Researcher: The target is a MarR family protein from Planctomycetes bacterium Poly30: MALKPQDLVVCLQLALPDYPEEWTYPELAGRLKLSISESNAATHRASAARLLTSGSGRSEKPRPVRASLLRFLEGGVPFAFYAHPGEMVRGVPTAHWAPPLSEQLVAMPQSLLVWPSAKGKARGQSLRPLYKTVPEAAAESESLYAALALVDALRVGRQRERKLAMSELSKLLESK

The starting nanobody, numbered sequentially along its chain, is: EVQLVESGGGLVQAGGSLRLSCVASGISIEDYQLAWYRQPPGNERDWVATIVLGFSFYADSVKGRFTVSRDNAKNTLYLQMNSLEPEDTATYYCWDIQNQIWGQGTLVTVSS

Modeller: All structures and effects on binding here are computed, and none has been tested by experiment.

Researcher: What happens with the nanobody edits Gln33→Glu, Thr50→Val, Phe55→Leu and Phe57→Leu?

Modeller: A large predicted loss, with no reliable pose. In CDR1, Gln33 originally hydrogen-bonds to target Trp97 and Ser102. In CDR2, Thr50 only grazes the target, while the two phenylalanines cover target Pro99, Glu142 and Tyr145 between them. Removing both rings may matter, but the edits cannot be separated. The starting design stays as the template, our best so far.

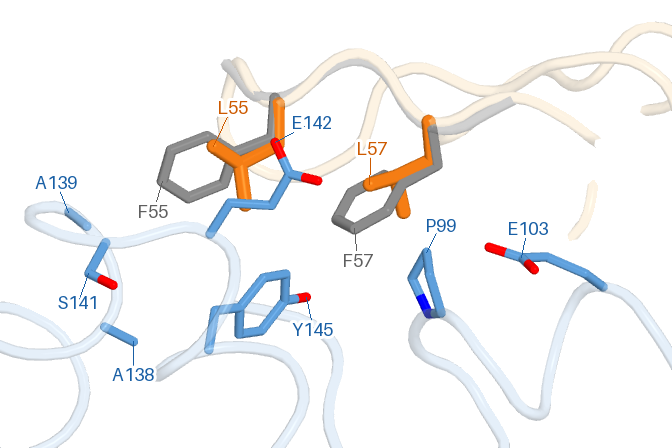
Phe55→Leu and Phe57→Leu overlaid on the template's pose near target Pro99, Glu142 and Tyr145, with old side chains gray, new ones orange and target residues blue. Throughout, dashed lines are the polar contacts of just the one model drawn; the text goes by what most predictions agree on, which may be fewer bonds.

Researcher: What about Ile97→Gln in CDR3?

Modeller: A predicted gain, which makes this the template. Isoleucine rests against target Trp97 and Ser102. Glutamine keeps the tryptophan contact and adds a hydrogen bond to its backbone, apparently outweighing a lost bond between binder Gln33 and target Ser102.

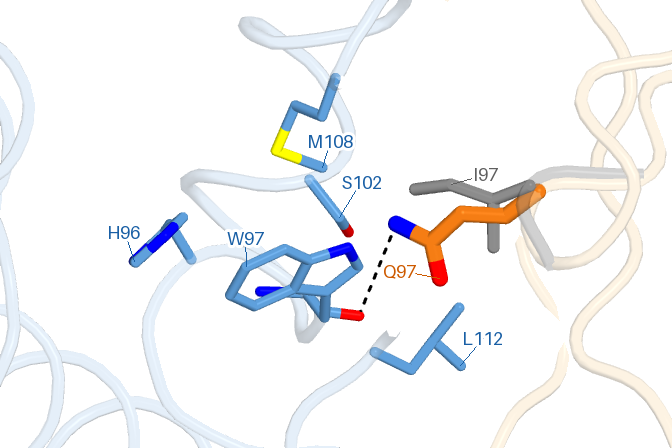
Ile97→Gln beside target Trp97 and Ser102.

Researcher: And Phe55→His with Ser56→Thr?

Modeller: The pair brings a predicted gain and is carried forward. Histidine preserves phenylalanine's packing on target Ala139, Ser141, Glu142 and Tyr145, and its polar ring also hydrogen-bonds to the backbone of Ala138. Binder position 56 only brushes target Glu142 either way, so histidine is the likelier contributor, though it is not isolated.

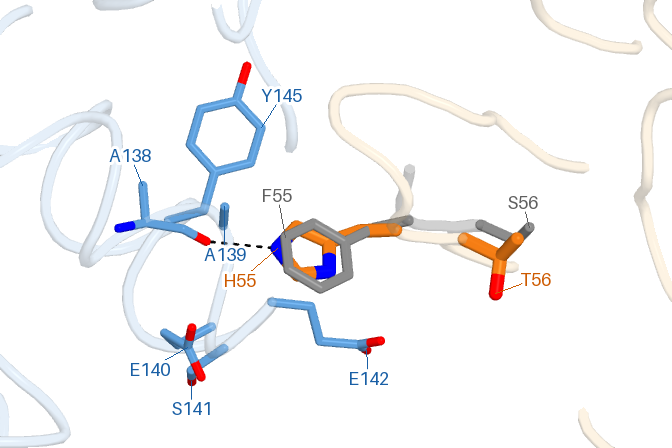
Phe55→His and Ser56→Thr near target Ala138, Glu142 and Tyr145.

Researcher: How do Asp31→Gln, His55→Gln, Phe57→Leu and Gln100→Val fare?

Modeller: They give a large predicted loss and no dependable pose. The variant gives up CDR1 Asp31's salt bridge to target Lys121 and both rings lying against target Tyr145, while CDR3 Gln100 has little contact to lose. No single edit can be blamed.

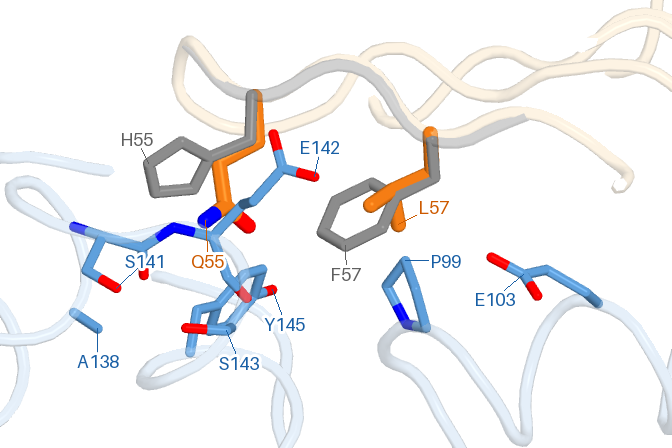
His55→Gln and Phe57→Leu overlaid on the template's pose near target Glu142 and Tyr145.

Researcher: What does Gln98→Glu do in CDR3?

Modeller: The predicted loss is large. Glutamine hydrogen-bonds to the backbone of target Arg123. Glutamate still touches that residue but trades the bond for a salt bridge to target Arg90, which seems a poor exchange in this template.

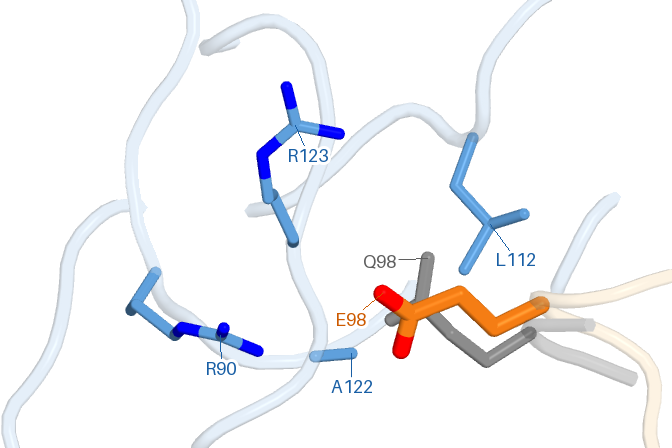
Gln98→Glu near target Arg90 and Arg123.

Researcher: And Gln100→Lys?

Modeller: The prediction is essentially unchanged, so the template stays. Where glutamine skims the target, lysine packs against target Pro109 and hydrogen-bonds to the backbones of Met108 and Gln110. Such bonds on an exposed loop may merely replace bonds to water.

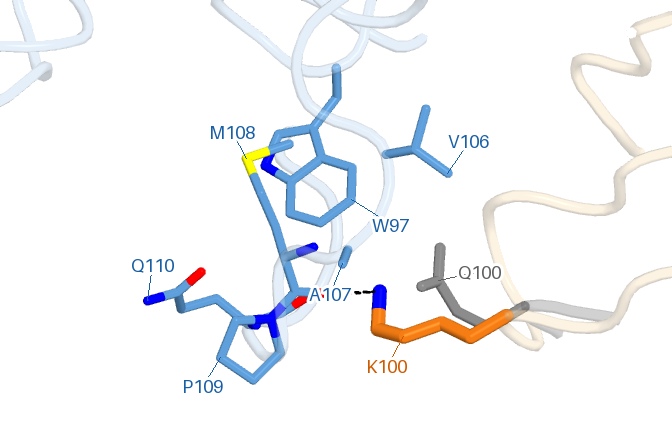
Gln100→Lys beside target Met108, Pro109 and Gln110.

Researcher: How about Gln33→Tyr?

Modeller: No real predicted change, and it is not kept. In this template, glutamine bonds to target Ser102 and the Trp97 backbone. Tyrosine retains only the serine bond but adds packing on target Pro99, while binder Tyr32 meets target Lys121. These changes appear to balance.

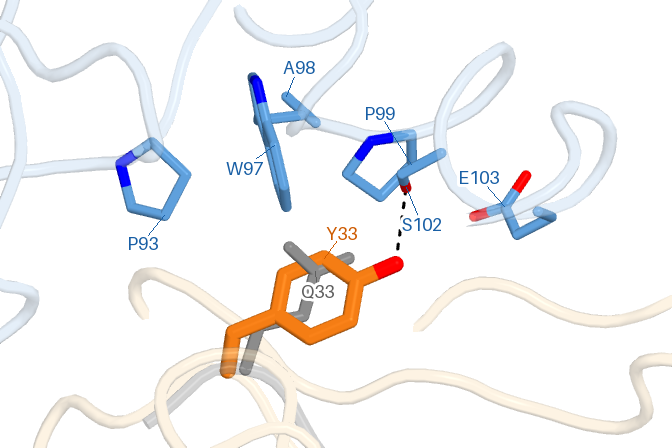
Gln33→Tyr near target Trp97, Pro99 and Ser102.

Researcher: What comes of Leu53→Phe, Phe57→Leu, Trp95→Gln and Gln100→Val?

Modeller: A large predicted loss, without a credible pose. In the template, CDR2 Leu53 nestles among target Val92, Ala138, Ala139 and Tyr145, and CDR3 Trp95 covers target Val106. Crowding the first site or uncovering the second could hurt. Phe57→Leu also recurs in every variant so far that lacks a pose, but never alone.

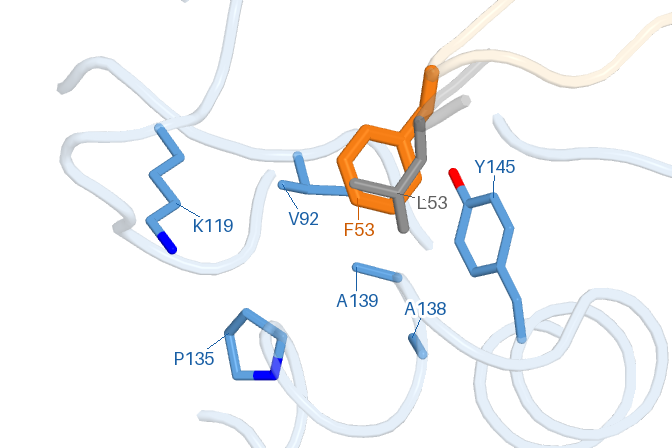
Leu53→Phe among target Val92, Ala138, Ala139 and Tyr145.

Researcher: And Ile29→Val, Gln33→Tyr, Phe57→Tyr and Gln98→Leu?

Modeller: Together they cause a large predicted loss. The pose shifts, moving binder Tyr33 toward target Lys121 and breaking framework Tyr37's bond to the target Glu103 backbone. Binder Tyr57 keeps phenylalanine's contacts, and position 29 has no lasting ones. Leu98 cannot make glutamine's side-chain bond to target Arg123, a plausible but unproven cause.

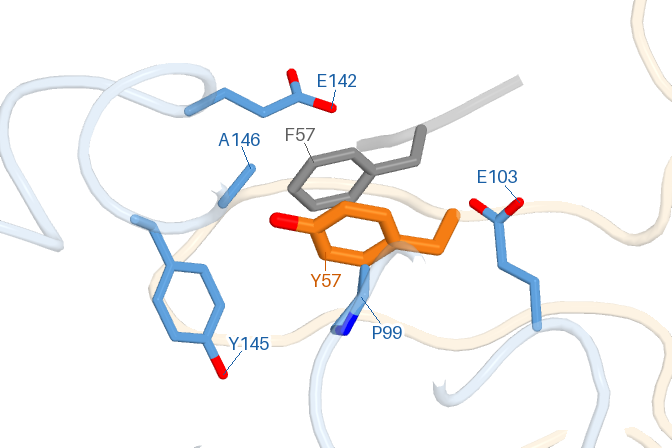
Phe57→Tyr near target Pro99, Glu142 and Tyr145.

Researcher: What about Tyr32→Ala, Gln33→Tyr, Gln97→Phe and Gln100→Lys?

Modeller: This is a predicted gain and becomes the template. Binder Tyr33 makes both of glutamine's bonds, to target Trp97 and Ser102, and adds packing on Pro93. Binder Phe97 gives up its predecessor's backbone bond and leans on target Ser102. Lys100 reaches target Pro109 and Gln110, while position 32 makes no stable contact before or after. Tyr33 and Lys100 are each neutral alone, so the benefit may come from the other edits or the combination.

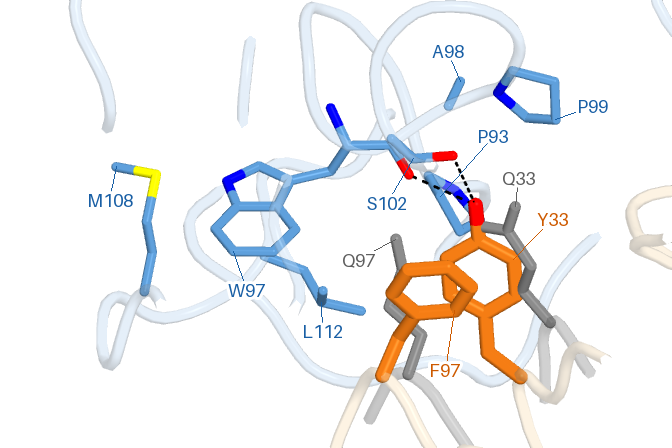
Gln33→Tyr and Gln97→Phe near target Pro93, Trp97 and Ser102.

Researcher: How does Thr56→Asn with Gln98→Asp compare?

Modeller: It shows a predicted loss. Binder position 56 remains marginal, but Asp98 loses glutamine's bond to the target Arg123 backbone and hardly makes contact. Aspartate may simply be too short.

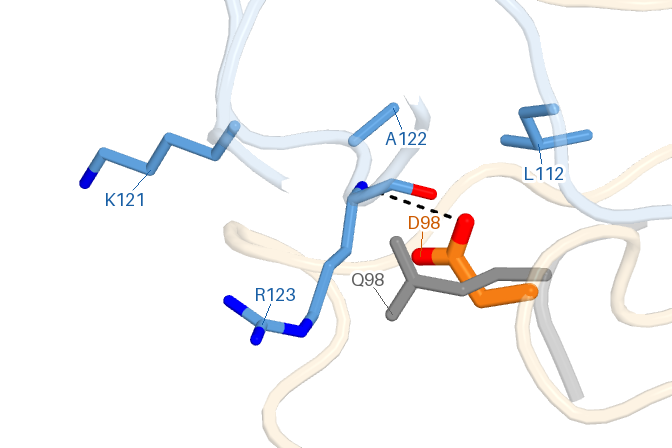
Gln98→Asp near target Ala122 and Arg123.

Researcher: And Tyr33→His with Trp95→Ile?

Modeller: A large loss is predicted. Histidine touches target Trp97 but makes neither of tyrosine's hydrogen bonds, and isoleucine no longer reaches target Val106. The binder's framework residues Tyr37 and Trp47 also lose packing on target Val106 and Glu103, respectively.

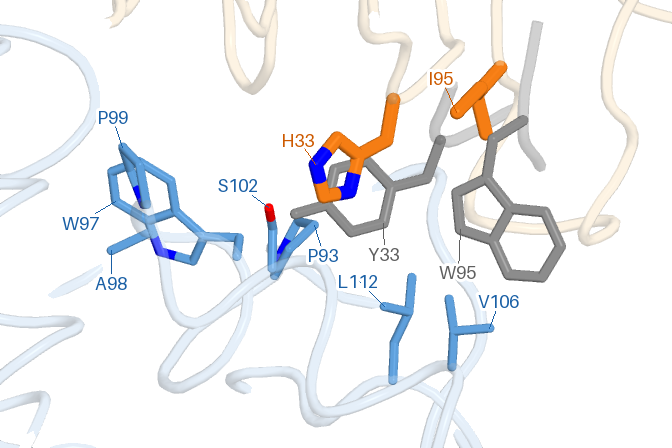
Tyr33→His and Trp95→Ile near target Trp97, Ser102 and Val106.

Researcher: What does Tyr33→His do alone?

Modeller: It is enough for a large predicted loss. Only the packing on target Pro93 survives, suggesting that the smaller ring replaces neither tyrosine's hydrogen bonds nor its bulk.

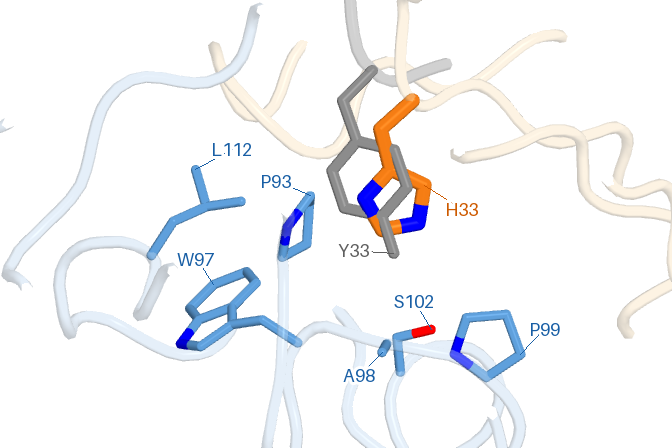
Tyr33→His near target Pro93, Trp97 and Ser102.

Researcher: How about Ser28→Asp, Gly54→Lys, Phe97→Leu and Gln98→Glu?

Modeller: The result is a predicted loss. Binder positions 28 and 54 stay clear of the target, and Leu97 trades target Ser102 for Pro93, Trp97 and Leu112. Binder Glu98 pairs with target Arg90 and here keeps the Arg123 bond. However, binder Val52 and Leu53 lose some packing, so a looser CDR2 may be the cost.

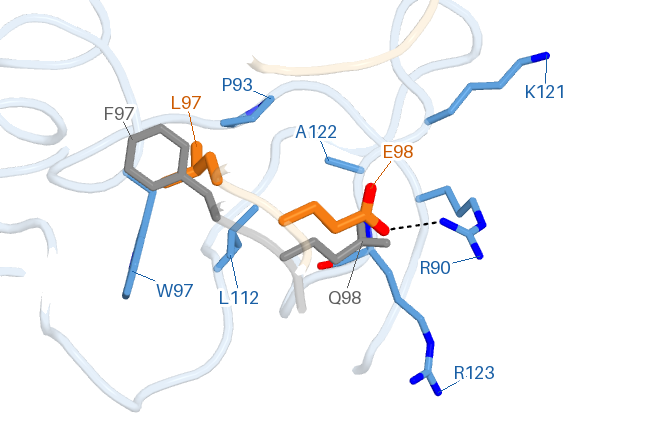
Gln98→Glu and Phe97→Leu near target Arg90, Trp97 and Arg123.

Researcher: And Tyr33→Ile with Gln98→Tyr?

Modeller: A large predicted loss, with no trustworthy pose. Isoleucine cannot make tyrosine's side-chain bonds to target Trp97 and Ser102, and a bulky ring may fit poorly where glutamine meets target Arg123. Either could be responsible.

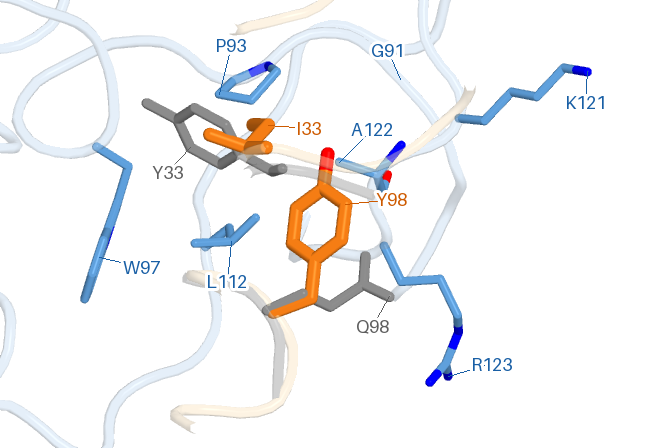
Tyr33→Ile and Gln98→Tyr overlaid on the template's pose near target Trp97 and Arg123.

Researcher: What about Tyr33→Phe with Gln98→Glu?

Modeller: The prediction stays about level, and the template stands. Phenylalanine lacks tyrosine's hydrogen bonds but packs broadly on target Pro93, Trp97, Pro99 and Leu112, which may compensate. Glutamate holds both the target Arg90 salt bridge and the Arg123 backbone bond, so its earlier penalty appears to depend on context.

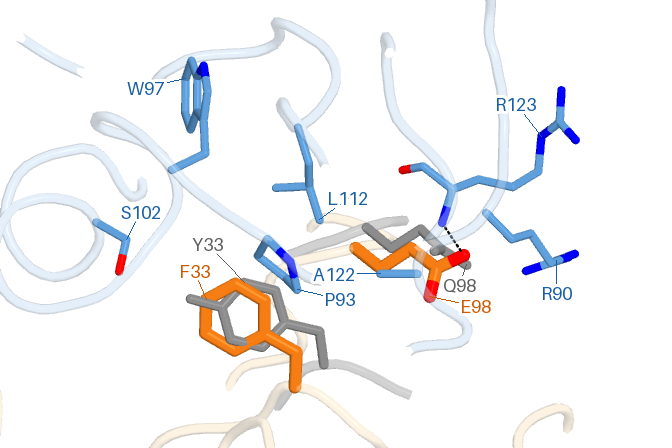
Tyr33→Phe and Gln98→Glu near target Pro93, Trp97, Arg90 and Arg123.

Researcher: And His55→Asp?

Modeller: That produces a large predicted loss and leaves the pose uncertain. It removes the ring that packs on target Tyr145 and bonds to Ala138, and probably places a negative charge near target Glu142, inviting repulsion.

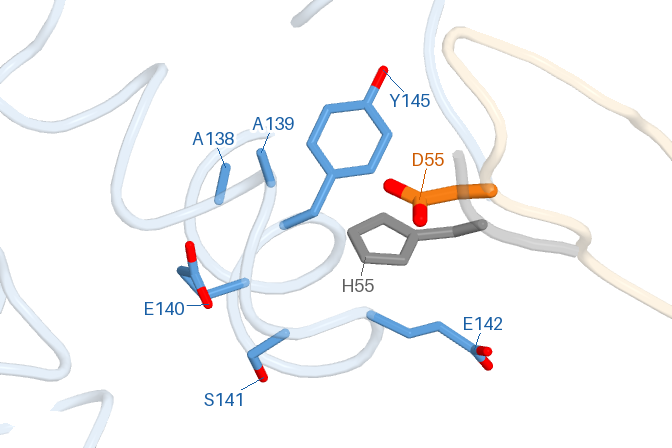
His55→Asp overlaid on the template's pose near target Ala138, Glu142 and Tyr145.

Researcher: Which design comes out best?

Modeller: The one carrying Tyr32→Ala, Gln33→Tyr, Phe55→His, Ser56→Thr, Ile97→Phe and Gln100→Lys relative to the start. It shows a large predicted gain overall, with a confidently modelled interface: EVQLVESGGGLVQAGGSLRLSCVASGISIEDAYLAWYRQPPGNERDWVATIVLGHTFYADSVKGRFTVSRDNAKNTLYLQMNSLEPEDTATYYCWDFQNKIWGQGTLVTVSS

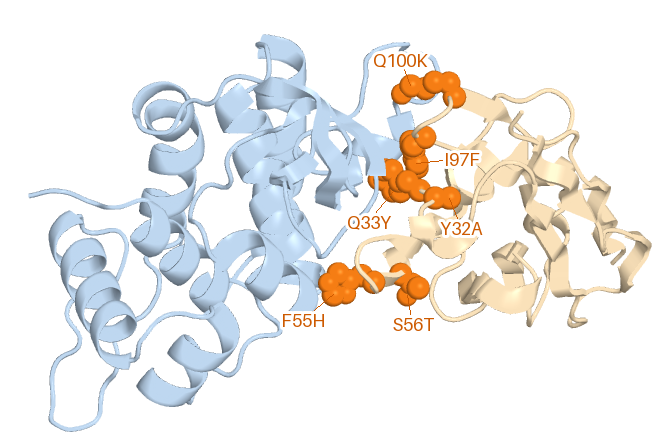
The final complex, with the target pale blue, the binder pale orange and side chains that differ from the start as orange spheres.

Researcher: So what does this target want from a binder?

Modeller: The predictions favor a CDR2 that covers the target surface around Pro99, Ala138, Glu142 and Tyr145, using nonpolar Val52 and Leu53, histidine at 55 and an aromatic ring at 57. Binder position 33 does well with tyrosine beside target Trp97 and Ser102, and glutamine or phenylalanine is workable in some settings. In CDR3, glutamine at 98 is the most dependable partner for the target Arg123 backbone, while 97 accepts glutamine or phenylalanine and lysine at 100 adds little alone. The best design also retains Asp31 against target Lys121, and Tyr37, Trp47 and Trp95 over target Glu103 and Val106, though none is changed in isolation.

The clearest things to avoid are aspartate at 55 and histidine at 33. Leucine at 57, smaller residues at 95 and replacements at 98 all look risky, though much of that evidence comes from combined edits.